Binder mutations against orotate phosphoribosyltransferase

The target was orotate phosphoribosyltransferase from Euryarchaeota, an enzyme of pyrimidine biosynthesis. Its binding site was a largely hydrophobic surface of helices and neighbouring loops and strands, bordered by charged residues.

Target sequence: MLEELIKRSGAIKFGDFLLRSGKRSHYYIDKYMFETDPEALRGIAEEIAKRIDPRDFDRVAGVELGGVPLAVAVSLKTGLKSLFIRKRQKEYGTANRIEGDFRSGMRILLVEDVVTTGGALLDAINIIEEAGGIVKKIFVVVDRMEGGVERIREKYDVEVLTNVRSLGISEEIRKS

Starting design, a 63-residue minibinder: QKIYDLDSAKDRKEFFKATFKALVKVAKAAGYSSEEAEELVKEDMKGFYKIFKDAIEEEEKNN

This is the structural model for those sequences.
């Protein structure tokens, strides 16, 4: 169901891609396609809402830019108000990288679109925790299976909605 | 088929507009009227709108 919604958004592209790492890939995930698709956003929010009790959280958070529509979609489904995490500090002296009505001690549901090595997700976690927030649970829409989820699961409750294997884009599926 | 480059101010603007429209549809499917849906999405995306405007203003200063 969710995999089909993600595929129908046009997010999965096949071809011969030269990645920024210099490696070649037979596929590319254009996550912005599912982040701008109402059916995919609704499906993601529904899957997340089924797996939580909104009363356990004070806010749902997403990282700019792609995590913003995810957080809002979950907010609309669950009634949790959203927060947005800035990736970049824009001015001298500004320490507030959390947009929205945030207070220390809040229990945060964090939603992330695609995880590779986990660096961006860890940065978001650190921003929330340094501000005094409690990262109570994390959802990852797509795990690229590059080790990032495992790294973060050592310390945090991380749930993955789908991964590249389930989307039918792993090297093992091509060979079969 | 649209491929977004969010290093581009044009594509950031299109992404914001596309996400807003998509989220209004999500809210309407949840039972809100068109006016209620737009208000809720606008309020929820208030922080994103601020981030978006900051990025546009910063680019204009550098050009």
């Amino acid at each position: 169901m969710l995999e089909e919604l993600i595929k129908r958004s046009g997010a999965i592209k096949f071809g011969d891609f030269l990645l920024r790492s210099g490696k070649r890939s037979h596929y590319y995930i254009d996550k912005y396609m599912f982040e701008t698709d109402p059916e995919a956003l609704r499906g993601i929010a529904e899957e997340i809402a089924k797996r939580i009790d909104p009363r356990d959280f004070d806010r749902v958070a997403g990282v700019e830019l792609g995590g913003v529509p995810l957080a809002v979609a979950v907010s609309l489904k669950t009634g949790l108000k959203s927060l947005f995490i800035r990736k970049r500090q824009k001015e001298y002296g500004t320490a507030n990288r959390i947009e929205g009505d945030f207070r220390s001690g809040m229990r945060i549901l964090l939603v992330e679109d695609v995880v590779t090595t986990g660096g961006a997700l860890l940065d978001a976690i650190n921003i929330i925790e340094e501000a005094g927030g409690i990262v109570k649970k994390i959802f990852v829409v797509v795990d690229r299976m590059e080790g990032g989820v495992e790294r973060i699961r050592e310390k945090y409750d991380v749930e993955v909605l789908t991964n590249v294997r389930s989307l039918g884009i792993s090297e093992e599926i091509r060979k079969s | 088929q649209k491929i977004y480059d969010l290093d581009s101010a044009k594509d950031r603007k299109e992404f914001f507009k596309a996400t807003f429209k998509a989220l209004v549809k999500v809210a309407k499917a949840a039972g809100y009227s068109s006016e209620e849906a737009e208000e809720l999405v606008k309020e929820d995306m208030k922080g994103f709108y601020k981030i978006f405007k900051d990025a546009i203003e910063e680019e204009e200063k550098n050009n």

In the starting design, the binder's first helix lay across target residues Tyr32, Thr36, Pro38, Leu41, Leu65, Pro69 and Leu76. Its second helix ran past the target's Val72 and Phe84 and formed salt bridges with Arg86 and Glu99. All structures and outcomes here were predicted by computer, with nothing measured in a laboratory. Each mutant was made from the best design so far, called the template, and compared with it.

1. Binder Ala22 was changed to Leu and Val26 to Gln, both in the first helix. The alanine had rested on the target's Thr36 and Pro38, and the valine on Pro38 and Arg42. The result was a predicted loss. The binder could no longer be placed reliably. Crowding at position 22 or a polar amide at position 26 may have been responsible, but their effects were not separated.

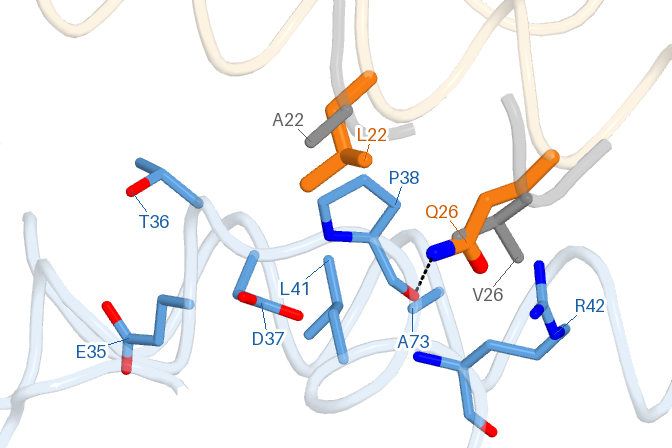
Ala22 to Leu and Val26 to Gln near target Thr36, Pro38 and Arg42, with old side chains in gray, new ones in orange and target residues in blue. Each close-up shows one of several predicted models, with close polar atoms joined by dashes; the text counts only contacts that most of the models share.

2. Binder Ala30, in the first helix, was mutated to Phe. The alanine had made no consistent contact with the target. Predicted affinity rose sharply, and this mutant became the template. The ring lay against target Arg42, Ala45, Glu46, Leu76 and Lys77, probably covering nonpolar surface that a methyl group could not reach, including the hydrocarbon stems of the charged residues. The gain came even though binder Asp44 lost its hydrogen bond to target Ser75.

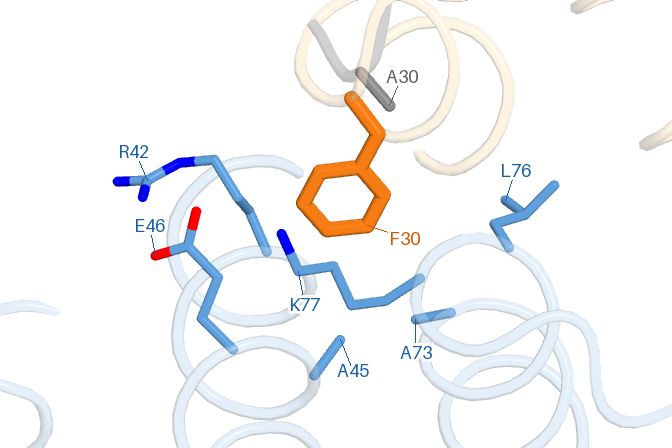
Ala30 to Phe, with target Arg42, Ala45, Glu46, Leu76 and Lys77.

3. This mutant combined Gln1 to Arg, at the binder's amino terminus, with Lys50 to Val in the second helix. The glutamine had no regular partner, while the lysine formed a salt bridge with target Glu99. The modelled interface deteriorated. Arg1 sat near the target's similarly charged Lys13, and Val50 only grazed target Arg86 and Glu99. Either the new repulsion or the missing salt bridge could account for the decline.

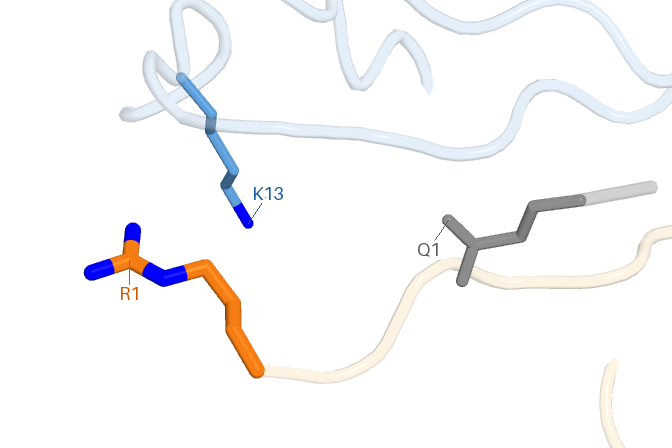
Gln1 to Arg near target Lys13, with the old binder superimposed on the new pose.

4. Binder Ala22 was changed to Tyr, and Asp44, in the second helix, to Leu. Ala22 had touched the target's Thr36 and Pro38, and Asp44 its Val72. The pair was predicted to be strongly deleterious. No dependable binding geometry emerged. A tyrosine ring may have been too large for the space beside Pro38, although a contribution from the leucine could not be excluded.

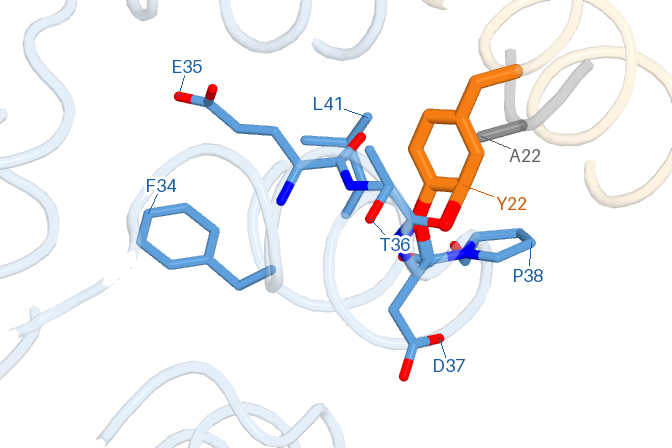
Ala22 to Tyr, shown with target Thr36, Asp37, Pro38 and Leu41.

5. Binder Val26, which sat among target Pro38, Leu41 and Arg42, was mutated to Glu. A large predicted loss followed, and the binder's position became uncertain. Glutamate can pair with arginine, but here it probably brought a charge against proline and leucine, where shedding its surrounding water would be costly.

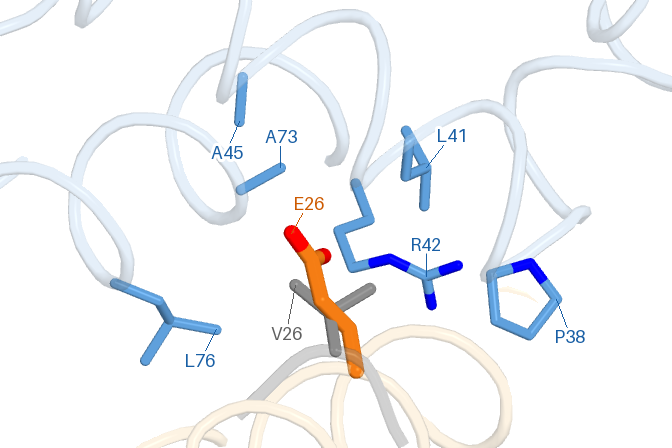
Val26 to Glu among target Pro38, Leu41 and Arg42.

6. Binder Ala22 was mutated to Trp, replacing the methyl group that met target Thr36 and Pro38. Predicted affinity fell steeply. The complex was too uncertain for new contacts to be read. As a single mutation, this one tied the loss to position 22, where the helix probably ran too close to the target to admit an indole ring.

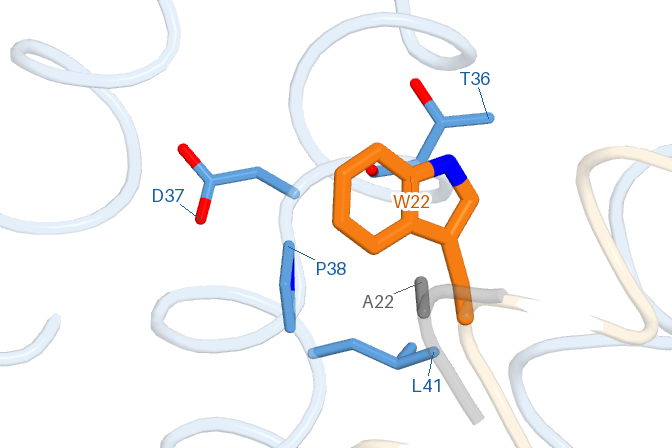
Ala22 to Trp beside target Thr36, Asp37, Pro38 and Leu41.

7. Binder Thr19, a first-helix residue in contact with target Pro69, was changed to Phe. The mutation was predicted to be deleterious. The ring kept the Pro69 contact and also reached target Glu35 and Thr36, but binder Phe15 lost its contact with Thr36. The two rings, a helical turn apart, may have competed for the same surface, so that touching more target residues brought no benefit.

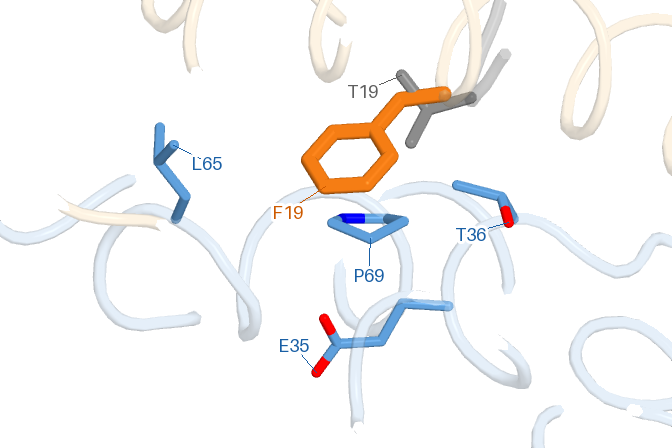
Thr19 to Phe, with target Glu35, Thr36, Leu65 and Pro69.

8. Binder Lys2 was changed to Leu and Leu23 to Phe. Lys2, in the amino-terminal loop, had no lasting target contact, whereas Leu23, in the first helix, nestled among target Leu41, Pro69, Val72 and Ala73. The modelled interface deteriorated severely, leaving no trustworthy pose. Position 23 was the likelier cause, since a rigid ring might not fit a hollow suited to leucine, but neither mutation was tested alone.

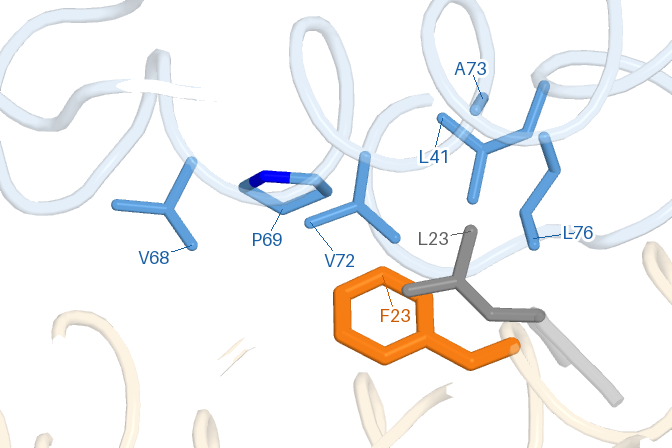
Leu23 to Phe among target Leu41, Pro69, Val72 and Ala73.

9. Binder Ala22, lying against target Thr36 and Pro38, was mutated to His. This produced a large predicted loss, and the binder had no well-defined placement. Histidine is smaller and more polar than tryptophan, so their similar outcomes suggested that even a modest ring exceeded the available room.

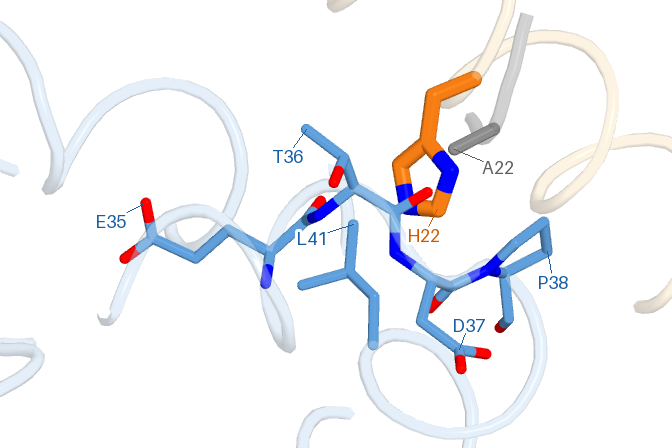
Ala22 to His near target Glu35, Thr36, Asp37 and Pro38.

10. In the binder's first helix, Lys25 was changed to Pro and Phe30 to Ile. Lys25 had leaned on target Pro38, and Phe30 had covered target Arg42, Ala45, Glu46, Leu76 and Lys77. Predicted affinity fell heavily, and the pose was unreliable. Proline lacks the backbone amide hydrogen that a helix uses and may have distorted it, while isoleucine probably could not span the patch under the ring. Either could have sufficed.

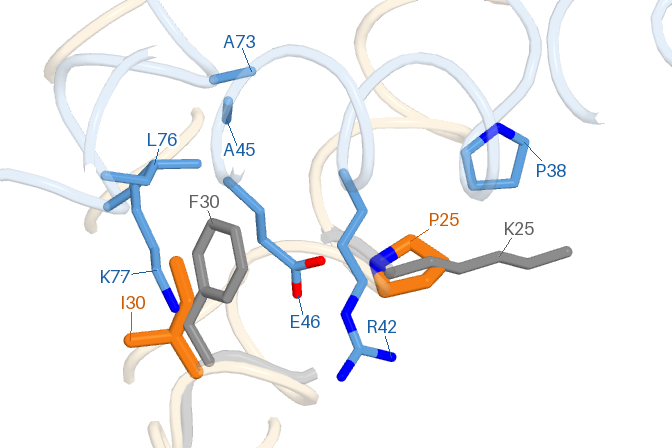
Lys25 to Pro and Phe30 to Ile, with target Pro38, Arg42, Ala45, Glu46, Leu76 and Lys77.

11. Binder Phe15, in the first helix, was mutated to Leu. Its ring had spanned target Tyr32, Glu35, Thr36, Leu65 and Pro69. The outcome was a predicted loss. Leucine retained only Tyr32, and a new contact between binder Phe52 and target Leu65 did not compensate. Hydrophobicity alone seemed insufficient here, with the breadth of the ring needed to bridge these parts of the target.

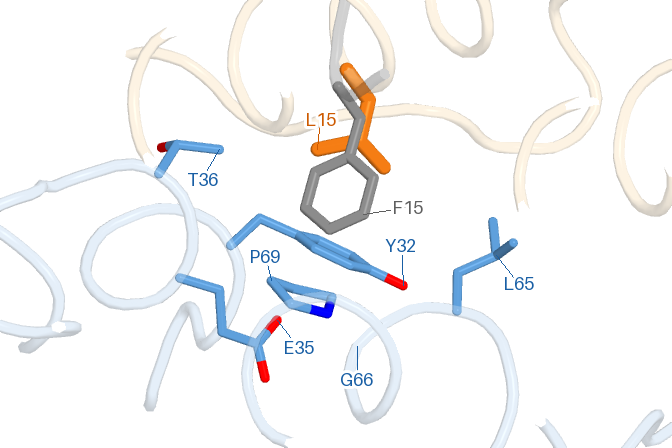
Phe15 to Leu, shown with target Tyr32, Glu35, Thr36, Leu65 and Pro69.

12. Binder Ala22 was changed to Met and Lys25 to Arg. Both had touched target Pro38, and Ala22 had also touched Thr36. Together they were predicted to be highly deleterious. The new side chains kept those partners, and binder Asp44 regained its hydrogen bond to target Ser75. However, binder Ala18, Leu23 and Phe30 lost contact with target Thr36, Pro69 and Ala45, respectively. Methionine may have wedged the helix away, in keeping with the other enlargements of Ala22, though the arginine's part remained unknown.

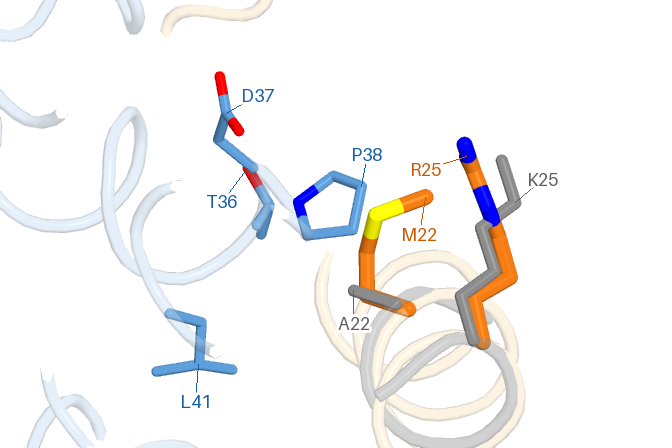
Ala22 to Met and Lys25 to Arg beside target Thr36, Asp37, Pro38 and Leu41.

13. Binder Gln1 was changed to Met and Asp44 to His. The glutamine had no stable contact, and the aspartate lay against target Val72. The modelled interface improved, and both mutations entered the template. Met1 settled on target Lys13 and Phe17, while His44 kept the Val72 contact and hydrogen-bonded to target Ser75. Nonpolar packing at the terminus, the hydrogen bond or removal of a negative charge beside valine could each have helped, so neither mutation could be credited alone.

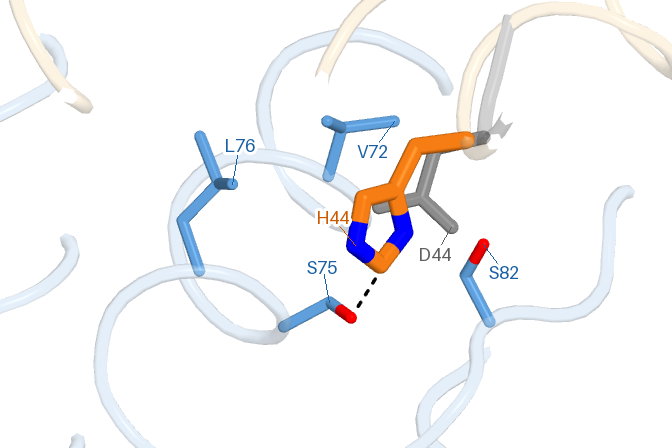
Asp44 to His, with target Val72, Ser75, Leu76 and Ser82.

14. Binder Val26, still in contact with target Pro38, Leu41 and Arg42, was mutated to Tyr. Predicted affinity fell far below the template's, and no credible arrangement of the complex was found. Taken with the glutamate mutant, this suggested that the position suited a compact nonpolar side chain, with little tolerance for either bulk or charge.

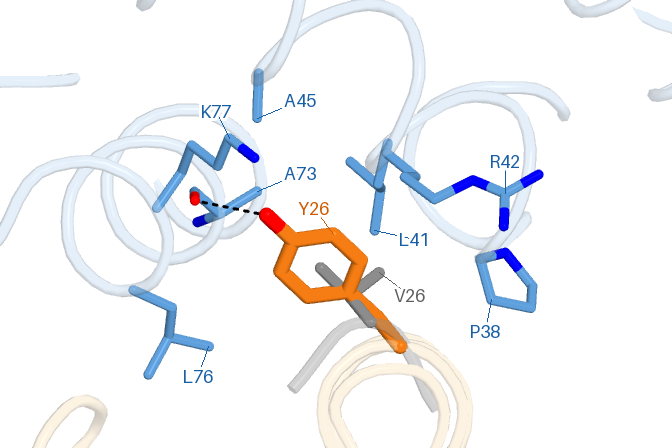
Val26 to Tyr near target Pro38, Leu41, Arg42 and Leu76.

15. Binder Ile51, in the second helix, was changed to Pro. It had rested against target Glu64, Arg86 and Glu99. The mutant showed a predicted loss. Proline made only marginal contact with Arg86, binder Asp54 lost its salt bridge to that arginine, and binder Phe48 left target Leu65, which binder Phe16 now touched. Effects on both sides of the proline suggested a disturbed helix as well as lost side-chain packing.

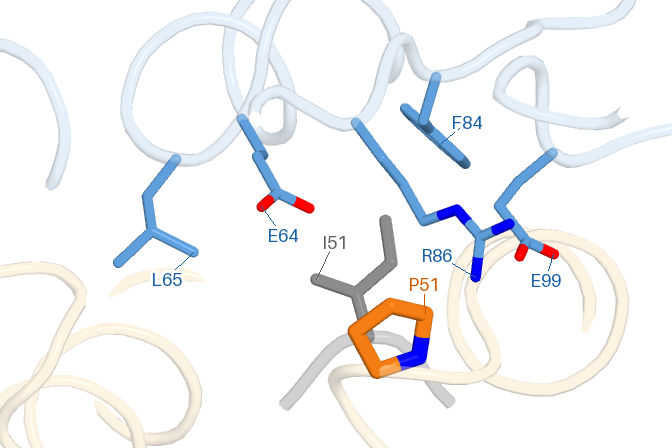
Ile51 to Pro, shown with target Glu64, Leu65, Phe84, Arg86 and Glu99.

16. Binder Leu23 was mutated to Lys at its site among target Leu41, Pro69, Val72 and Ala73. The change was predicted to be severely deleterious, and the binder's location could not be established. Those target side chains are all nonpolar, so a lysine there would probably have had nothing to offset its charge.

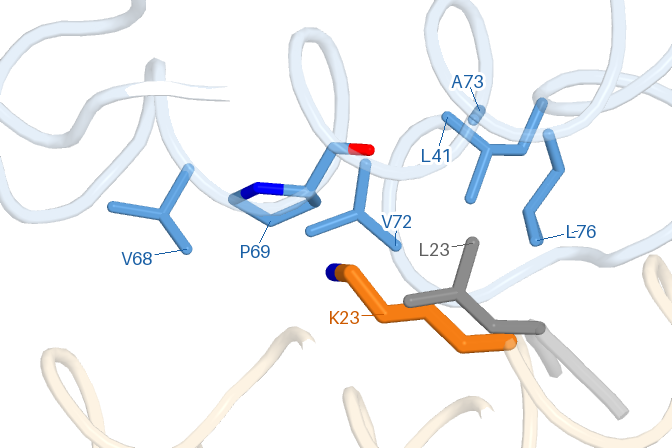
Leu23 to Lys, with target Leu41, Pro69, Val72 and Ala73.

17. Binder Thr19, which touched target Pro69, was changed to Ser. The mutation was predicted to be roughly neutral and was not carried forward. Serine preserved the Pro69 contact, implying that threonine's extra methyl group contributed little. Alongside the phenylalanine mutant, this pointed to a position suited to small side chains.

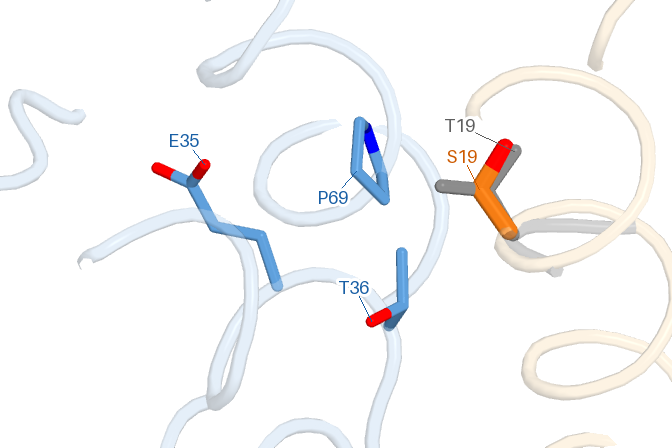
Thr19 to Ser beside target Glu35, Thr36 and Pro69.

18. Binder Phe52, a second-helix residue without a persistent target contact, was mutated to Leu. The result was a predicted gain, and the mutation was kept. Leu52 only brushed target Leu65, so the contacts did not explain the improvement. A better fit between the binder's own helices was one untested possibility.

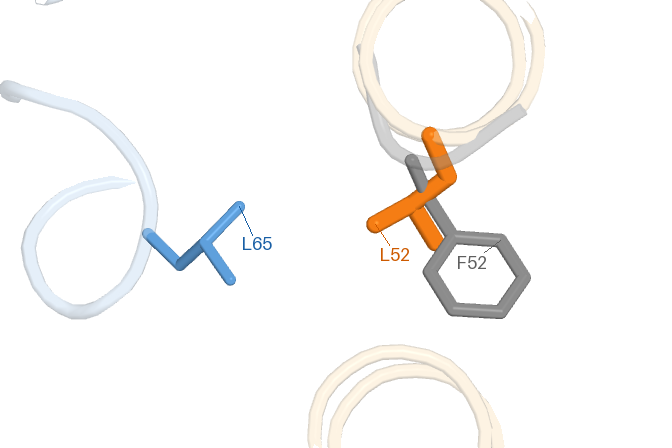
Phe52 to Leu near target Leu65.

The best design was mutant 18, which carried Gln1 to Met, Ala30 to Phe, Asp44 to His and Phe52 to Leu. Its interface was modelled with confidence and represented a large predicted gain over the starting design.

Final sequence: MKIYDLDSAKDRKEFFKATFKALVKVAKAFGYSSEEAEELVKEHMKGFYKILKDAIEEEEKNN

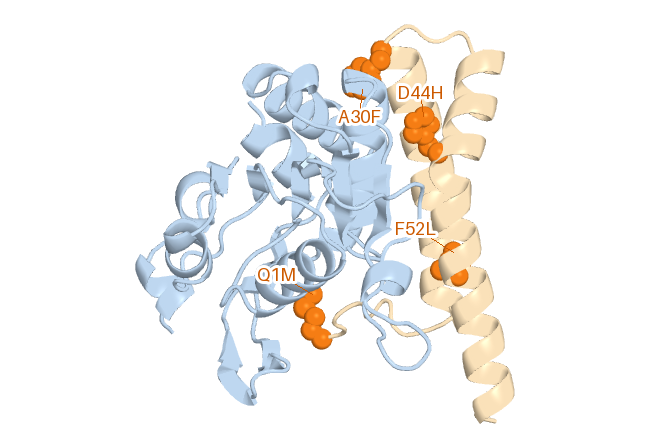
The whole final complex, with the target in pale blue, the binder in pale orange and the side chains that differ from the start as orange spheres.

The predictions favored a binder whose first helix lay close to the target with an aromatic ring toward each end. Binder Phe15 bridged the target surface from Tyr32 to Pro69, and Phe30, the only large gain, covered the patch between target Arg42 and Leu76. Between the rings, the preferred binder residues were a small threonine or serine at position 19, alanine at 22, leucine at 23 and valine at 26, closely matched to the surface around target Pro38, Leu41 and Pro69.

On the second helix, the predictions favored Ile51 against target Glu64, Arg86 and Glu99, flanked by salt bridges from binder Lys50 to target Glu99 and from binder Asp54 to target Arg86. Leucine was preferred to phenylalanine at position 52 for unclear reasons. Binder His44, hydrogen-bonded to target Ser75, and Met1, lying on target Phe17, were supported only as a pair.

The clearest things to avoid, according to the predictions, were added bulk at binder position 22, rings at 19 or 26, charge at 23 or 26, shrinking the ring at 15 to leucine, and proline within the contacting helices. Extra size was favored at position 30, where target surface lay unused, and disfavored in the middle of the first helix, where the fit already appeared close.